# Designing a nanobody against Trypanosoma heat shock protein 67Bb

The target is heat shock protein 67Bb from Trypanosoma, possibly just one domain of it.

Target sequence: MPLNYDQMVDLVNRNQSGESHIPIIDVRGEDEVSDTGMIPTAVNVPLNELADAVHLKDSAFAEKYGSEKPEKSKPVVLYCLKGMRAEKAREVLEQEGYTAINTYPGSWEEWSAHH

The binding site combines two stretches of the target. One runs from Glu30 to Pro46, passing from a helix through a loop to Asn44 on a strand. The other runs from Ala62 to Ser67, where a helix gives way to a loop.

The binder is a 126-residue nanobody, numbered sequentially along its chain.

Starting sequence: EVQLVESGGGLVQAGDSLRLSCTASGRTSNLFLAAWFRQAPGKEREFVSVINLNNGYKDYADSVRGRFSISADSAKNTVYLQMNSLKPEDTAVYYCAVSRSIRFRGARKPGEYAHWGQGTQVTVSS

Predicted starting complex, target first:
Amino acid sequence: MPLNYDQMVDLVNRNQSGESHIPIIDVRGEDEVSDTGMIPTAVNVPLNELADAVHLKDSAFAEKYGSEKPEKSKPVVLYCLKGMRAEKAREVLEQEGYTAINTYPGSWEEWSAHH
Amino acid sequence: EVQLVESGGGLVQAGDSLRLSCTASGRTSNLFLAAWFRQAPGKEREFVSVINLNNGYKDYADSVRGRFSISADSAKNTVYLQMNSLKPEDTAVYYCAVSRSIRFRGARKPGEYAHWGQGTQVTVSS
């Protein structure tokens, strides 16, 4: 289910306040995120690492990526630069048994234009 | 550039608590990691704790897990280390460090940090 900008702002605010714990995953390359930053409360898991990442044990995922591994039955939100990689990431997670996958198609391009 | 100042060190007895503060000033934008390291005389600087400033995720060295707690107050540009149940082996100079790198996988290594404070001495007597 795609989210728009206003819905992303609401989600980020709820994550920051502790009202929500929905993971937001930035699937851009590590160098891209290092150059620009990322959406608040997000974690960077590059698309080419995503399948392997979710196969890690929980402690190994946390050590490598700096957040808890998303649970397969709970919501997760994916974004990238312009939305294309986020859609591919959705397909990867769907194949790995994730059942509540959302995307932010506006992604970093839209977010950064407002911030 | 970013500048870091630690405070809160001192001389305490085993079992006591201390809270260290690390306040950032200057160019504080885009800091992703804040960490505490410590160095006892004659030893290498060792990892104590790190916080991911973007999402609040925290990690600790095994030797301090359950006793120390890291936190951040973004409004004050300050990172804290709450140290409880202190032991003589916790005696060291404590340094805070920050990084703009989002590479969490190296967060325990001193070489991943470009910006350091001057340190604050913590001494725990038996």

Initially, the binder's Phe32 in CDR1 lies against the target's Gly37 and Met38. CDR2 asparagines hydrogen-bond to the target's backbone, while CDR3 reaches across both stretches.

All structures and binding outcomes here are computer predictions, and none comes from an experiment. Each design is compared with the parent sequence, the best one up to that point. Mutated residues always belong to the binder.

## 1. Threonine in place of Asn54

With threonine in place of Asn54 in CDR2, predicted binding is unchanged. Asparagine hydrogen-bonds to the backbone of the target's Ile39 and Ala42. Threonine gives up those bonds, rests against Met38 and keeps the main-chain bond to Thr41. The binder's Asn55 picks up the Ala42 bond, which may compensate, while its Phe104 loses touch with the target's Glu63. The parent sequence stays.

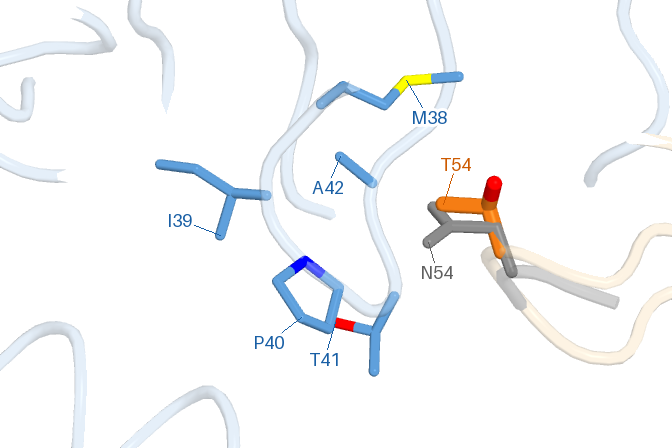
Threonine in place of Asn54 beside the target's Met38 to Ala42, with the old side chain gray, the new one orange and target residues blue. Only one of the repeated predictions is pictured each time, with dashes for its possible hydrogen bonds; a bond that most other predictions lack is treated as absent in the text.

## 2. Tryptophan in place of Phe104

Tryptophan in place of Phe104 in CDR3 has a neutral predicted effect. Both rings lie against the target's Glu63, Tyr65 and Gly66, so this surface seems to accept a larger aromatic group. The extra bulk finds no new partner, and hydrogen bonds from the binder's Asn52 to Gly66 and its Arg105 to Lys64 disappear. Phenylalanine is retained.

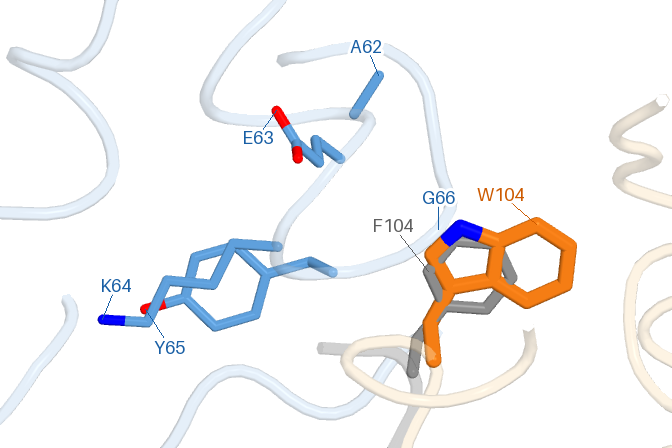
Tryptophan in place of Phe104, with the target's Ala62 to Gly66.

## 3. Arginine in place of Asn55

Arginine in place of Asn55 in CDR2 causes a large predicted loss. Asparagine sits against the target's Thr41 and hydrogen-bonds to the backbone of Gly66, linking the two stretches. The mutant cannot be placed reliably, so its contacts are unknown. A long, charged side chain plausibly fits poorly where a short amide reaches the backbone. The mutation is dropped.

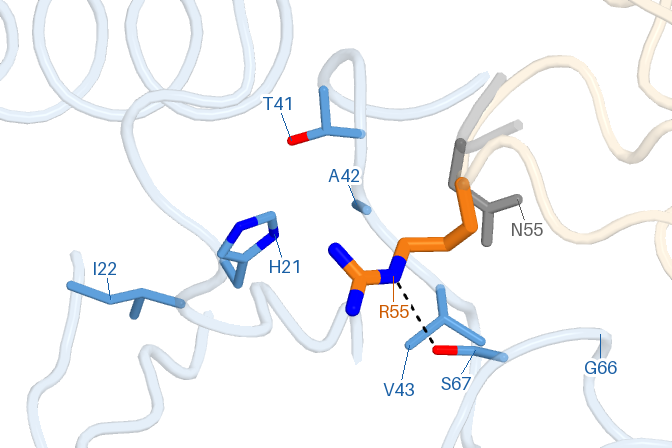
Arginine in place of Asn55, near the target's Thr41, Ala42, Gly66 and Ser67.

## 4. Leucine in place of Tyr57, valine in place of Phe104

With leucine in place of Tyr57 in CDR2 and valine in place of Phe104, the modelled interface deteriorates sharply. The original rings cover the target's Ala62, Gly66 and Ser67, and its Glu63, Tyr65 and Gly66, respectively. No trustworthy binding geometry emerges without them. Flat rings may suit the exposed backbone around glycine better than branched side chains do, but either mutation could be responsible. Neither is kept.

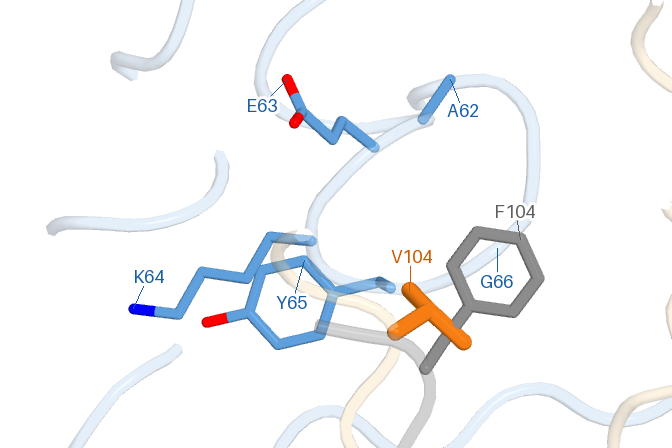
Valine in place of Phe104, with the target's Ala62 to Gly66.

## 5. Tyrosine in place of Arg105

Tyrosine in place of Arg105 in CDR3 leaves predicted binding about the same. Either residue touches the target's Lys64 and forms a backbone-to-backbone hydrogen bond with it. Such a bond needs no particular side chain, which probably explains the tolerance. Arginine remains.

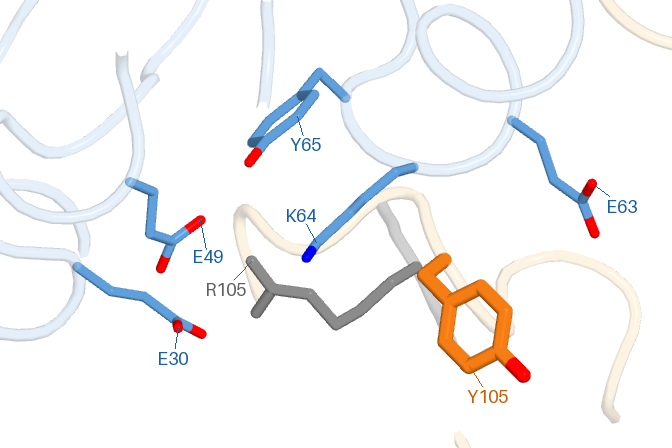
Tyrosine in place of Arg105, with the target's Glu30 and Glu63 to Tyr65.

## 6. Histidine in place of Ile102

Histidine in place of Ile102 in CDR3 performs on a par with the parent sequence in silico. Histidine preserves isoleucine's contacts with the target's Glu30, Val33, Met38 and Asn44, and adds a hydrogen bond to Asn44. The position evidently accepts polarity, though the new bond may only repay the cost of shedding water. The mutation is not carried forward.

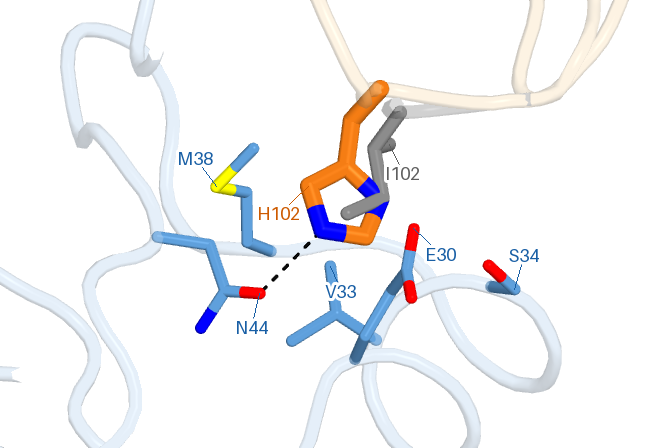
Histidine in place of Ile102, among the target's Glu30, Val33, Met38 and Asn44.

## 7. Arginine in place of Asn55, phenylalanine in place of Tyr57

For arginine in place of Asn55 together with phenylalanine in place of Tyr57, the predicted effect is strongly negative. The original pair meets the target around Thr41 and Gly66, but the mutant's position is too uncertain to interpret. Arg55 alone already causes a large predicted loss, so we learn little about the tyrosine hydroxyl. Both are discarded.

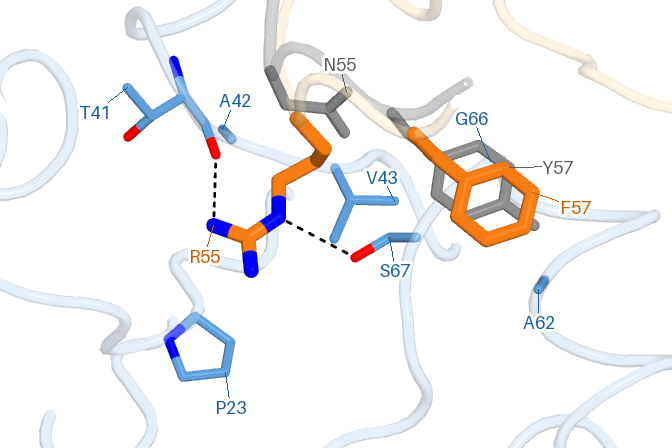
Arginine in place of Asn55 and phenylalanine in place of Tyr57, near the target's Thr41, Ala62, Gly66 and Ser67.

## 8. Glutamine in place of Asn52, histidine in place of Asn54

A CDR2 design with glutamine in place of Asn52 and histidine in place of Asn54 underperforms in silico. Gln52 loses the hydrogen bond to the backbone of the target's Gly66 and only grazes Met38. His54 keeps the main-chain bond to Thr41 but trades the Ile39 and Ala42 bonds for contact with Met38 and a bond to its backbone. The binder's Asn30 gains a bond to the backbone of Asp35.

The larger side chains may fit this surface less well, although their effects cannot be separated. The parent sequence stands.

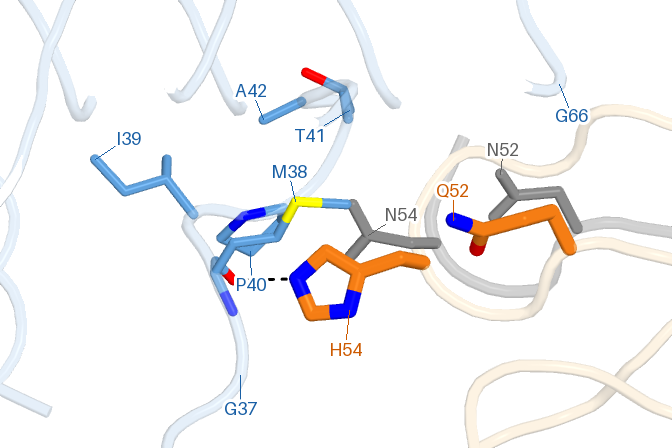
Glutamine in place of Asn52 and histidine in place of Asn54, with the target's Gly37 to Ala42 and Gly66.

## 9. Tryptophan in place of Asn54, tyrosine in place of Asn55

Predicted binding is greatly reduced by tryptophan in place of Asn54 and tyrosine in place of Asn55. The amides that bond to the backbone of the target's Ile39, Ala42 and Gly66 are gone, and no dependable complex is modelled. Bulky rings probably crowd this close approach, though the share of each is unknown. Both asparagines stay.

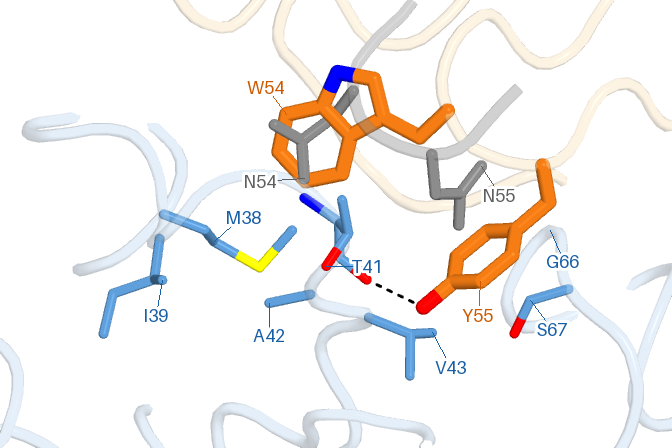
Tryptophan in place of Asn54 and tyrosine in place of Asn55, near the target's Ile39, Thr41, Ala42 and Gly66.

## 10. Leucine in place of both Asn54 and Phe104

Leucine in place of both Asn54 and Phe104 brings a large predicted loss. The mutations remove an amide that bonds to the target's Ile39 and Ala42 and a ring that covers its Glu63, Tyr65 and Gly66. The new arrangement is unresolved. As in design 4, a large predicted loss accompanies removal of this ring, but a second mutation again clouds the cause. Neither is adopted.

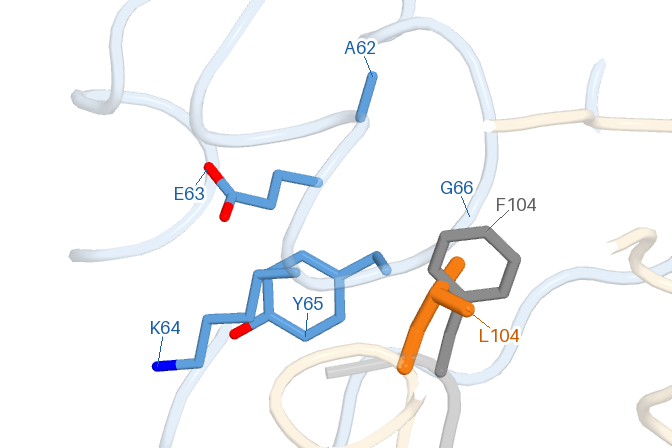
Leucine in place of Phe104, with the target's Ala62 to Gly66.

## 11. Lysine in place of Asn55

With lysine in place of Asn55, the modelled interface deteriorates severely. Nothing reliable can be said about what replaces asparagine's contacts with the target's Thr41 and Gly66. Lysine and arginine now agree, suggesting that length, positive charge or loss of the short amide is poorly tolerated here. The parent sequence is unchanged.

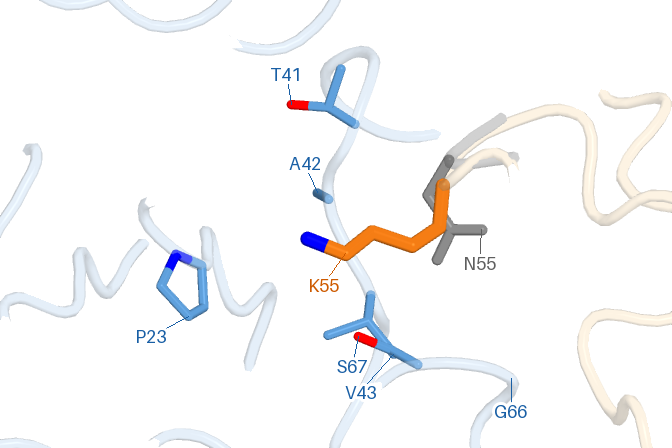
Lysine in place of Asn55, near the target's Thr41, Ala42, Gly66 and Ser67.

## 12. Serine in place of Ile102, glutamine in place of Arg103

With serine in place of Ile102 and glutamine in place of Arg103 in CDR3, predicted binding is improved. Serine lets go of the target's Glu30 and Met38, still touches Val33 and Asn44, and hydrogen-bonds to Asn44. Glutamine gives up arginine's salt bridge to Glu30 but stays against it, bonding to both the side chain and backbone of Asn44. Elsewhere, the binder's Asn30 bonds to the backbone of Asp35, and the backbone of its Arg100 bonds to Ser34.

A network around Asn44 may be worth more than the salt bridge. His102 also bonds to Asn44 without a predicted gain, so that bond alone seems insufficient. Credit goes to the pair, and this design becomes the parent sequence.

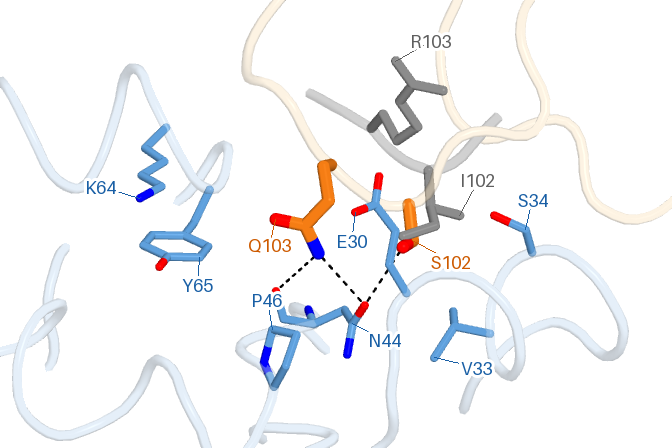
Serine in place of Ile102 and glutamine in place of Arg103, with the target's Glu30, Val33, Ser34 and Asn44.

## 13. Leucine in place of Phe32

Leucine in place of Phe32 in CDR1 has a negative predicted effect. In the new parent sequence, the ring spans the target's Val33, Gly37 and Met38, whereas leucine reaches only Met38. The binder's Arg105 also comes close to the like-charged Lys64 of the target. Reduced nonpolar coverage and this repulsion may both contribute. Phenylalanine stays.

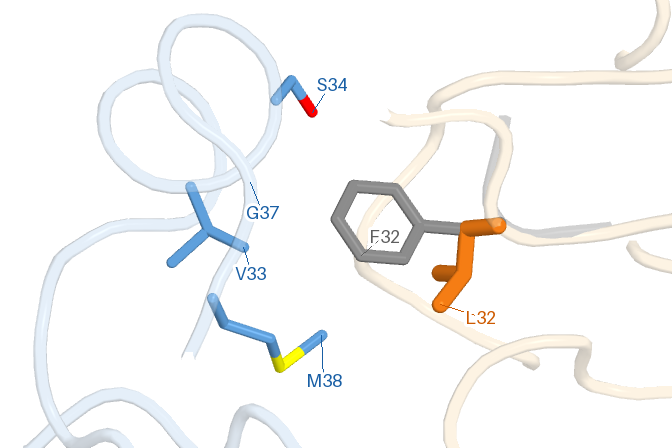
Leucine in place of Phe32, with the target's Val33, Ser34, Gly37 and Met38.

## 14. Aspartate in place of Asn30, leucine in place of Phe32

Combining aspartate in place of Asn30 in CDR1 with leucine in place of Phe32 gives a large predicted loss. Asn30 hydrogen-bonds to the backbone of the target's Asp35, and Phe32 covers the patch around Met38. The mutant has no credible placement. Leucine alone costs less, so aspartate probably adds to the damage: it cannot donate a side-chain hydrogen bond and brings negative charge near Asp35. Neither mutation is kept.

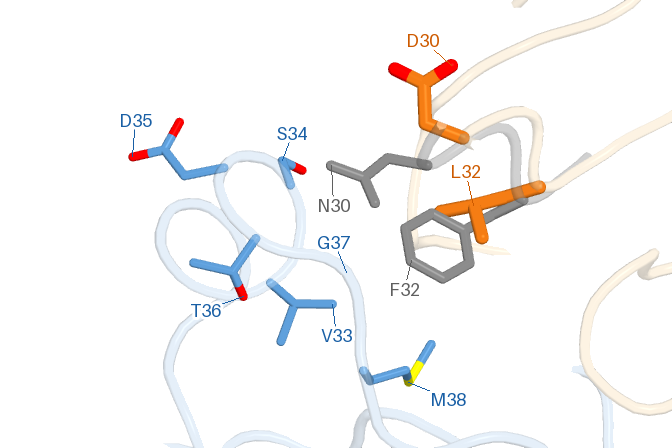
Aspartate in place of Asn30 and leucine in place of Phe32, with the target's Val33 to Met38.

## 15. Valine in place of Asn52

Valine in place of Asn52 outperforms the parent sequence in silico. In that parent, Asn52 has already lost its hydrogen bond and only brushes the target's Tyr65 and Gly66. Valine just skims Gly66. The binder's Arg105 gains a main-chain bond to Glu63, while its Phe32 loses Val33 and Gly37 and its Asn54 loses Met38.

These contacts do not clearly explain the predicted gain. Perhaps a compact nonpolar residue supports CDR2 better than an amide with no partner on the target. Val52 joins the parent sequence.

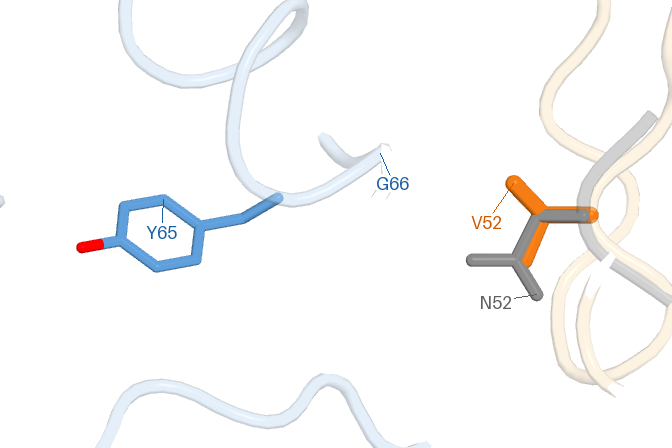
Valine in place of Asn52, with the target's Tyr65 and Gly66.

## 16. Leucine in place of Phe32, alongside Val52

When leucine in place of Phe32 is tried on this parent sequence, predicted binding is greatly reduced. Both residues touch only the target's Met38, so the differences lie elsewhere. The binder's Asn30 loses a bond to the backbone of Ser34, and its Gln103 loses both its bond to the backbone of Asn44 and its contact with Tyr65. Asn54 gains contact with Met38, and Arg105 with Lys64. The ring may help hold neighboring loops in position, and it is retained.

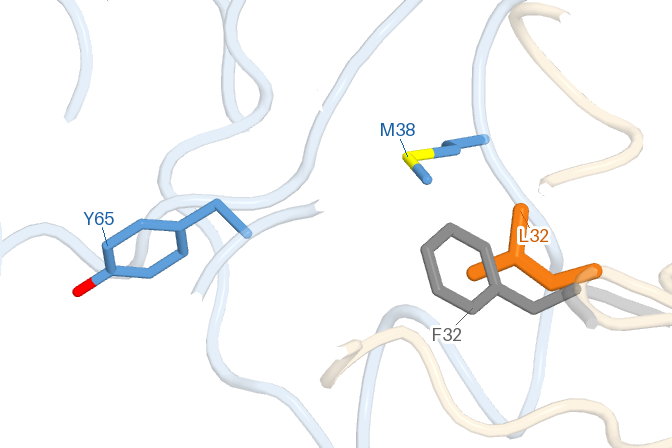
Leucine in place of Phe32, with the target's Met38 and Tyr65.

## The resulting nanobody

Design 15 is the best overall, carrying Val52, Ser102 and Gln103. It far outperforms the starting sequence in silico, and its interface is predicted with confidence.

Final sequence: EVQLVESGGGLVQAGDSLRLSCTASGRTSNLFLAAWFRQAPGKEREFVSVIVLNNGYKDYADSVRGRFSISADSAKNTVYLQMNSLKPEDTAVYYCAVSRSSQFRGARKPGEYAHWGQGTQVTVSS

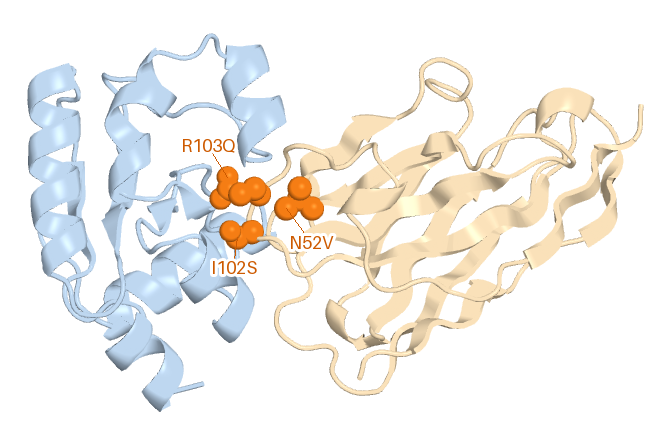
The final complex, with the target pale blue, the binder pale orange and side chains that differ from the start as orange spheres.

## What the predictions favor

This target appears to want short polar side chains against its exposed backbone. In the binder, Asn30 bonds to the target's Ser34 and Asp35, Asn54 to Ile39 and Ala42, and Asn55 to Gly66. Position 54 also accepts threonine. The predictions favor Ser102 and Gln103 together against the target's Asn44, and a compact valine at position 52.

Aromatic rings supply much of the packing: the binder's Phe32 on Met38, Tyr57 on Ala62 and Gly66, and Phe104 on Glu63, Tyr65 and Gly66, where tryptophan also serves. The evidence is direct for Phe32, while the need for the other rings is inferred from paired mutations. Arg105 bonds through its backbone to Glu63 and Lys64 and ends up in a salt bridge with Glu30, although tyrosine is tolerated there in the starting sequence.

The predictions most clearly disfavor arginine or lysine at position 55 and leucine at 32. Less certainly, they warn against aspartate at 30, bulky rings at 54 and 55 together, and aliphatic replacements for the rings at 57 and 104.